# Recognition of a DinB family protein by a minibinder

The target is a DinB family protein from Bacteroidota, possibly a single domain of the full protein.

Target sequence: MRQAEKSEYPQHKYFSRYIEYSDSQDVIEMLIKQKEEVLFLMKNLSVEQQKYRYAEGKWSIQELLGHITDTERIFSYRSVCIARGEKNPLPGFDENEYMEAANFESQPFEDLLEQYRLVRESSIALYRSMTEDVASRMGNANGFAVSARAYAWAIAGHEAHHLSIIRERYLG

The starting minibinder, 68 residues long: MEYEVIGTKRLSKDYGPSYTVRDDNGKLYEVLDMDQDLVVYDFDTGKEILEAEDKELVEAIREVVYNH

Predicted starting complex, target first:
């Protein structure tokens, strides 16, 4: 699946920074590669690293894994709705409210990592099923015009953003 | 160099607030809260300023935003 054209997403830094994060030619290949990178990194964390916060008020790596997975579910849900011709505004979400409600610290780390793996495999299968015409369809995500394809690139870029922070501030 | 938050706005419920920061020379920065990370931009160019490029600047701006 090729990069989204600039007309396929809002030019706000929140969208463009994630969607434009990589110069990859194929987001499905990027999603597969990043899945393997995340699984390898997370499987090699000690319990102390899993629960580590680099500063007061910051999420732990375990909470970041849960957040990445939640965000992928929501972004792929938006891709499905847009791909099916949904024209109604899709709701937004508050990541802090979801973090508080989820209580990821109470869940076994291995269960969170398995959810991550399954969600990613579901996303890959979804995007592989899309033709060029389906991927290019535009919808209304929380008041913004955006394509089904743009959310695939947003999943990859959002995760890459958090991986960069994990490597630099949690593990560096 | 001293920095001051001079404005705050919120794009939508999906996104944390953005901040406008001014230094002692009147230079402006835009700071976005992106899922527990403060991303710093040159206000005039819109270019991201990476911690690897100017650690002292990025850390100082993040600190005044965290304390705002």

The site is largely helical. On the target, His67, Glu95, His158 and His162 form a polar cluster, while Tyr14 and Tyr18 offer aromatic surface beside the basic Lys13 and Arg17. Other patches lie around Arg78 and the Gly92–Asp94 loop, Lys58 and Trp59, and the helix bearing Ile165, Glu168 and Arg169.

All structures and effects described here are computed by a structural model and remain unverified by experiment. Each mutant is made from, and compared with, the best binder so far, called the parent.

## 1. Position 11

When leucine 11 is changed to phenylalanine, predicted affinity holds. Both side chains lie against the target's His12 and Tyr14, and the ring also reaches Phe144. Losses elsewhere, including the salt bridge from binder Arg10 to target Asp94, may offset this gain. The parent stays.

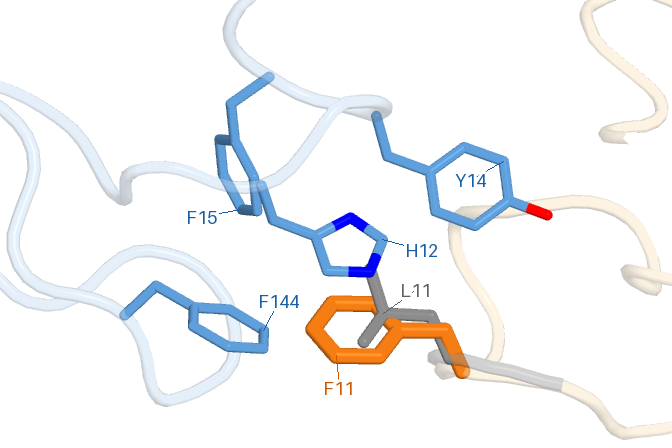
Leucine 11 to phenylalanine near target His12, Tyr14 and Phe144, with the old side chain gray, the new one orange and target residues blue. Throughout, dashed lines are the polar contacts of just the one model drawn; the discussion ignores those that don't recur across predictions.

## 2. Position 35

Swap aspartate 35 for proline and the binder is predicted to end up weaker. In the parent, this loop residue hydrogen-bonds to the target's His67 and His158. Proline has no polar side chain and constrains the backbone, which may suit the cluster poorly, but the mutant cannot be placed reliably, so its contacts are unknown. Aspartate is retained.

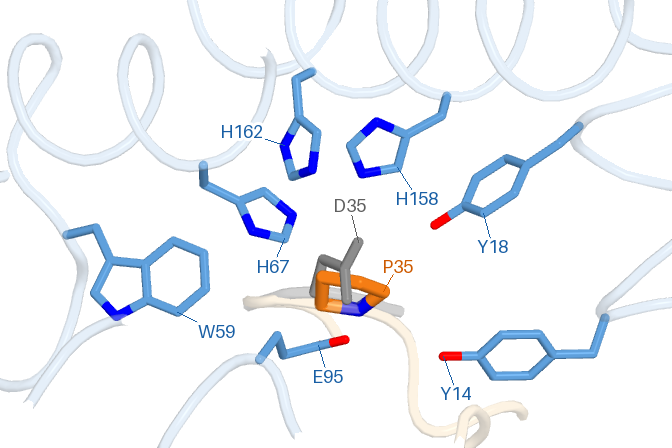
Aspartate 35 to proline, with target His67, Glu95, His158 and His162.

## 3. Position 14

Computed for aspartate 14 to histidine: essentially unaltered binding. Aspartate, in a binder loop, forms a salt bridge with target Arg78 and a hydrogen bond to the Phe93 backbone. Histidine gives these up and rests on Gly92 and Phe93, so packing apparently compensates for the polar bonds. The parent is unchanged.

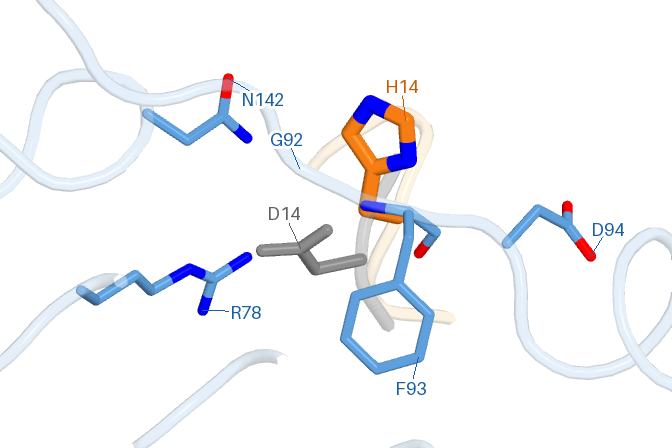
Aspartate 14 to histidine, with target Arg78, Gly92 and Phe93.

## 4. Positions 13 and 35

With lysine 13 changed to isoleucine and aspartate 35 to serine, predicted affinity rises. Isoleucine packs against the target's Gly92–Asp94 loop, which lysine only grazes. Serine hydrogen-bonds to target His67, His162 and Glu95, turning an encounter between like charges at Glu95 into a favorable contact. This mutant alone cannot apportion the credit, and both substitutions pass into the new parent.

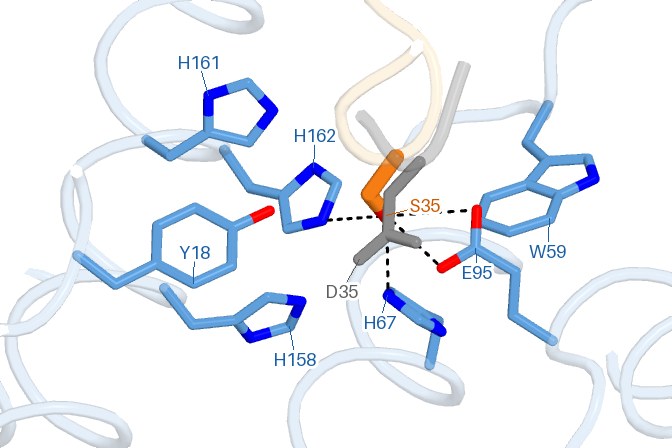
Aspartate 35 to serine, with target His67, Glu95, His161 and His162.

## 5. Position 10

Replace arginine 10 with tyrosine and the modelled binding ends up weaker. The loop arginine pairs with target Asp94, whereas tyrosine finds no lasting partner, and binder Leu11 leaves target Phe144. Mutants 1 and 3 lose the same salt bridge without a net penalty, so it may be only part of the explanation. Arginine stays.

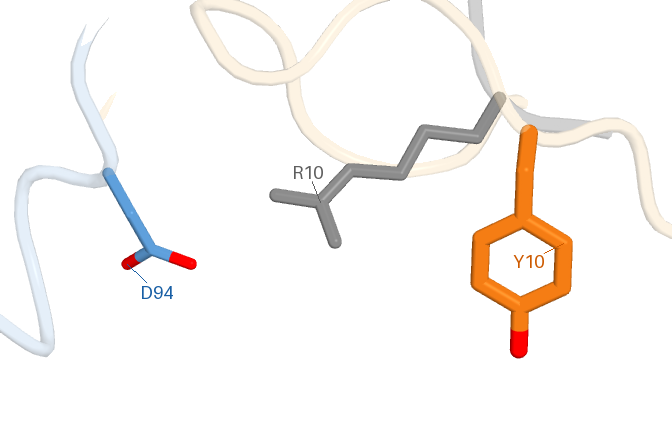
Arginine 10 to tyrosine, with target Asp94.

## 6. Position 14

Computed for aspartate 14 to glutamate: tighter binding. Glutamate keeps the bonds to target Arg78 and the Phe93 backbone, and it also packs against Asn142. Nearby, the backbone of binder Ser18 gains a hydrogen bond to target Tyr14. The extra methylene plausibly combines the polar bonding of aspartate with useful packing. This mutant becomes the parent.

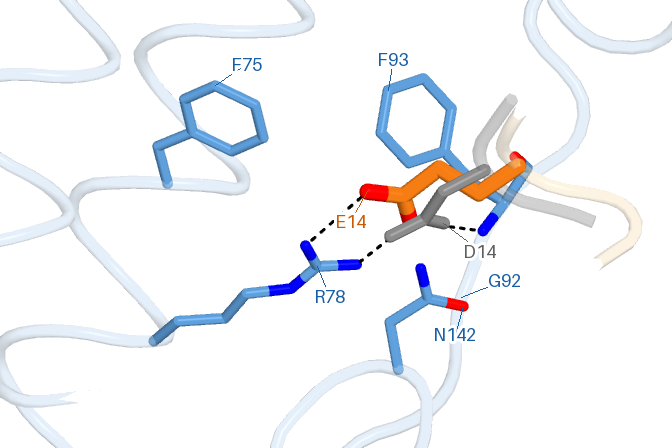
Aspartate 14 to glutamate, with target Arg78, Phe93 and Asn142.

## 7. Position 13

When isoleucine 13 is returned to lysine, predicted affinity rises. In this background either residue only brushes target Phe93 and Asp94, so contacts do not explain the gain, though a positive charge may suit the acidic neighborhood. The result points to Ser35 as the likely source of the improvement in mutant 4. Lysine is carried forward.

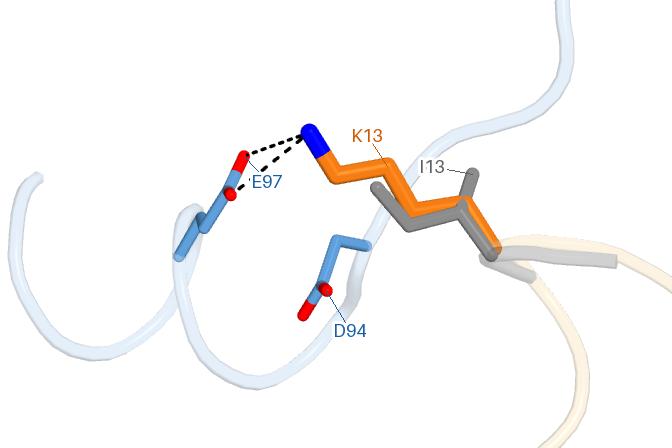
Isoleucine 13 to lysine, with target Asp94 and Glu97.

## 8. Position 32

Swap leucine 32 for histidine and the binder is expected to bind much like the parent. On the binder's third strand, either residue lies against target Lys13 and Tyr14, suggesting that this spot tolerates some polarity if the packing persists. Leucine remains.

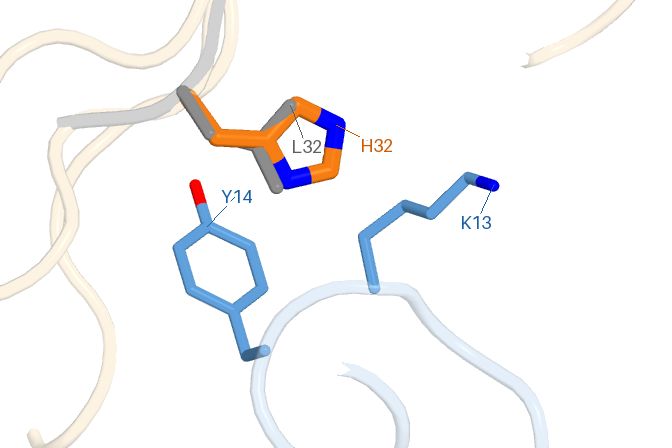
Leucine 32 to histidine, with target Lys13 and Tyr14.

## 9. Positions 34 and 37

Computed for methionine 34 to glutamate with aspartate 37 to glutamate: much weaker binding. Methionine, on the third strand, nestles among target Tyr14, Arg17 and Tyr18. Glutamate there forms a salt bridge with Arg17 but abandons the tyrosines. Glu37, on the fourth strand, adds bonds to target Tyr54 and Arg169. The new polar bonds probably fail to repay the lost hydrophobic packing, although neither substitution is isolated. Both are discarded.

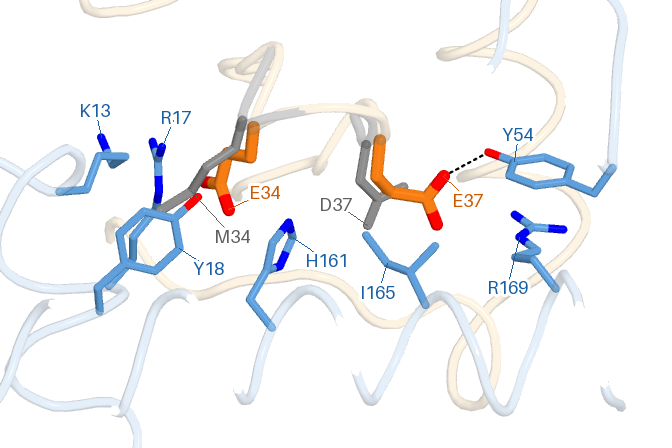
Methionine 34 and aspartate 37 to glutamate, with target Arg17, Tyr18, Tyr54 and Arg169.

## 10. Position 17

When proline 17 becomes aspartate, predicted affinity falls. The backbone hydrogen bond to target Tyr14 survives, but binder Glu14 loses its packing on target Gly92 and Asn142, and binder Tyr15 leaves target His12 for Phe15. Proline may serve to hold this loop in shape, and it is kept.

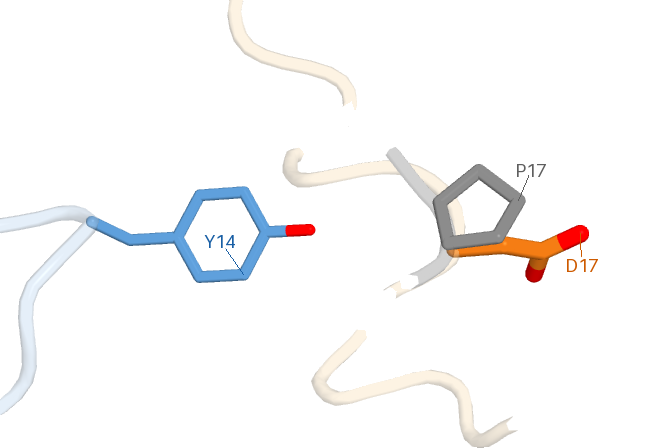
Proline 17 to aspartate, with target Tyr14.

## 11. Positions 14 and 51

Change glutamate 14 to aspartate and glutamate 51 to leucine, and the predicted binding ends up far weaker. Asp14 still pairs with target Arg78 but no longer packs on Gly92 or Asn142, hydrogen-bonding to the latter instead. At loop position 51, leucine forfeits a salt bridge to target Arg169 and gains nothing steady. Mutant 6 suggests that shortening residue 14 explains some of the drop, and the lost bridge may add to it. The parent stands.

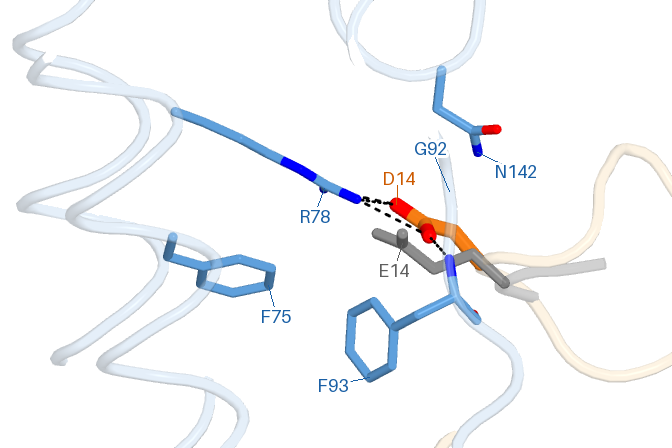
Glutamate 14 to aspartate, with target Arg78, Gly92, Phe93 and Asn142.

## 12. Positions 14 and 15

Computed for glutamate 14 to methionine with tyrosine 15 to threonine: much weaker binding. Methionine touches target Gly92 and Asn142 but cannot reproduce the bonds to Arg78 and the Phe93 backbone. The small threonine keeps contact with target Tyr14 and loses His12. Either change could be responsible, and neither is adopted.

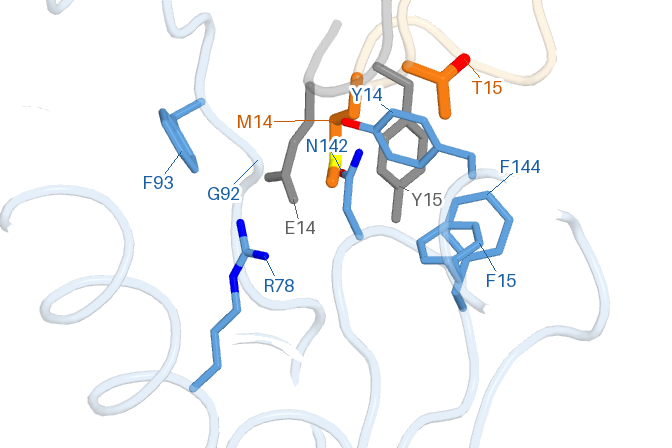
Glutamate 14 to methionine and tyrosine 15 to threonine, with target Tyr14, Arg78, Gly92 and Asn142.

## 13. Positions 36 and 62

With glutamine 36 changed to methionine and arginine 62 to lysine, predicted affinity falls sharply. The loop glutamine packs on target Lys58 and Trp59 and hydrogen-bonds to the Trp59 backbone. Methionine stays against Trp59 but loses that bond, while its backbone bonds to Lys58. Helix residue 62 remains a positive charge near target Arg169. Loss of the glutamine amide is a plausible but unisolated cause. The parent is retained.

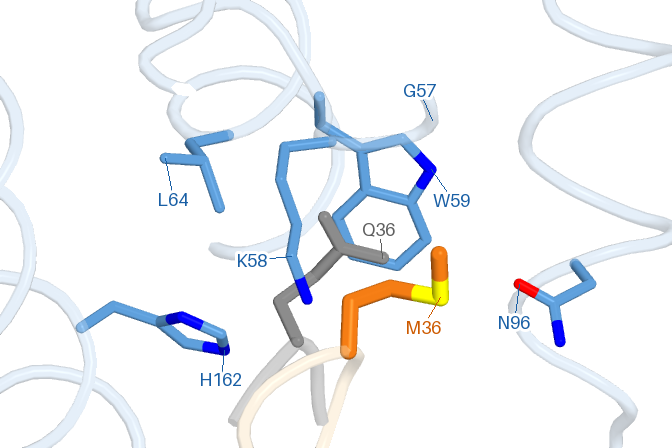
Glutamine 36 to methionine, with target Lys58 and Trp59.

## 14. Positions 14 and 15

Swap in histidine for glutamate 14 and phenylalanine for tyrosine 15, and the binder is predicted to end up weaker. Histidine preserves the packing but not the bonds to target Arg78 and Phe93. Phenylalanine stays on target Tyr14 and trades His12 for Phe15 and Phe144. Since histidine only matches aspartate, which glutamate surpasses, position 14 could account for the decline. Neither substitution is kept.

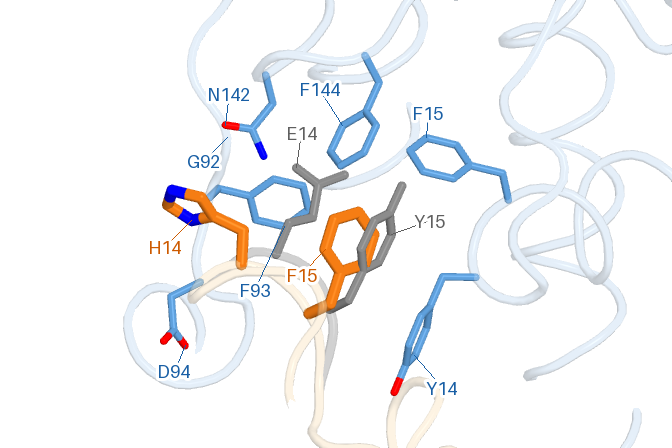
Glutamate 14 to histidine and tyrosine 15 to phenylalanine, with target Tyr14, Phe93, Asn142 and Phe144.

## 15. Positions 37 and 46

Computed for aspartate 37 to arginine with glycine 46 to aspartate: tighter binding. Arginine keeps the contact with target Ile165 and adds a salt bridge to Glu168, despite the like charge of Arg169 nearby. Loop residue 46, formerly at the fringe of target Lys13, now forms a salt bridge with it. Both new charge pairs may contribute, and the double mutant becomes the parent.

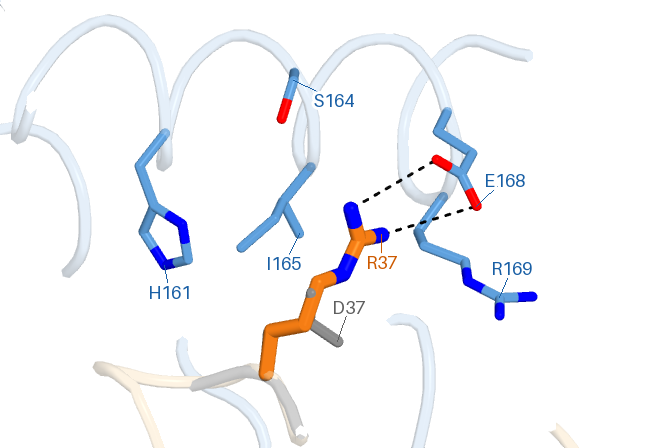
Aspartate 37 to arginine, with target Ile165, Glu168 and Arg169.

## 16. Positions 35 and 66

When serine 35 is changed to aspartate and tyrosine 66 to glutamate, predicted affinity falls steeply. Aspartate bonds well to the target's histidines but again sets a negative charge beside Glu95. On the binder's helix, Glu66 loses the tyrosine's hydrogen bond to target Lys58 and, despite its complementary charge, forms no stable pair. Both changes may cost something, and the parent stays.

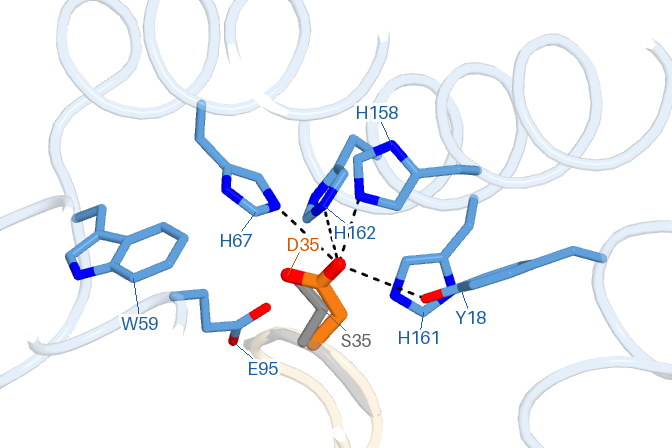
Serine 35 to aspartate, with target His67, Glu95, His158 and His162.

## 17. Position 37

Replace arginine 37 with tryptophan and the modelled binding ends up weaker. The indole spreads over target His161, Ile165 and Arg169, but the salt bridge to Glu168 disappears, as does that between binder Arg10 and target Asp94. Charge pairing seems to be worth more here than added bulk. Arginine is retained.

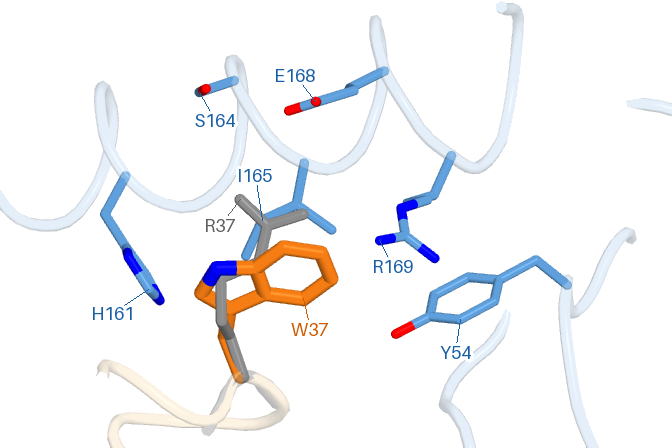
Arginine 37 to tryptophan, with target His161, Ile165, Glu168 and Arg169.

## What the target favors

The best design is mutant 15, which differs from the start by Glu14, Ser35, Arg37 and Asp46. It is predicted to bind far better, with a confidently modelled interface.

Final sequence: MEYEVIGTKRLSKEYGPSYTVRDDNGKLYEVLDMSQRLVVYDFDTDKEILEAEDKELVEAIREVVYNH

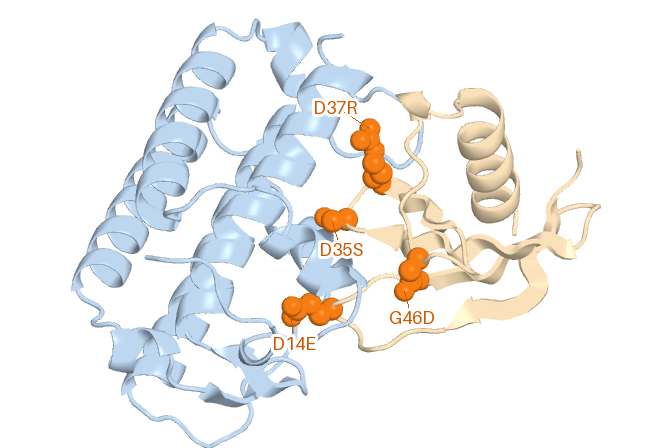
The final complex, with the target pale blue, the binder pale orange and side chains that differ from the start as orange spheres.

The predictions favor a small, neutral hydrogen-bonding residue at binder position 35, facing the target's histidines and Glu95. At 14 they favor glutamate, which both pairs with target Arg78 and packs against its neighbors. Arginine at 37 suits target Glu168, and aspartate at 46 complements target Lys13, though these two enter together. The binder's Arg10, Lys13 and Pro17 each outperform the alternative tried.

Evidence from double mutants, which is less certain, favors keeping hydrophobic Met34 and aromatic Tyr15 against target Tyr14, polar Gln36 and Tyr66 at target Trp59 and Lys58, and acidic Glu51 near target Arg169. Binder positions 11 and 32 tolerate a ring without clear benefit.

The predictions disfavor proline or a negative charge at 35, a bulky aromatic in place of arginine at 10 or 37, and, more tentatively, exchanging hydrophobic packing at 34 for a salt bridge.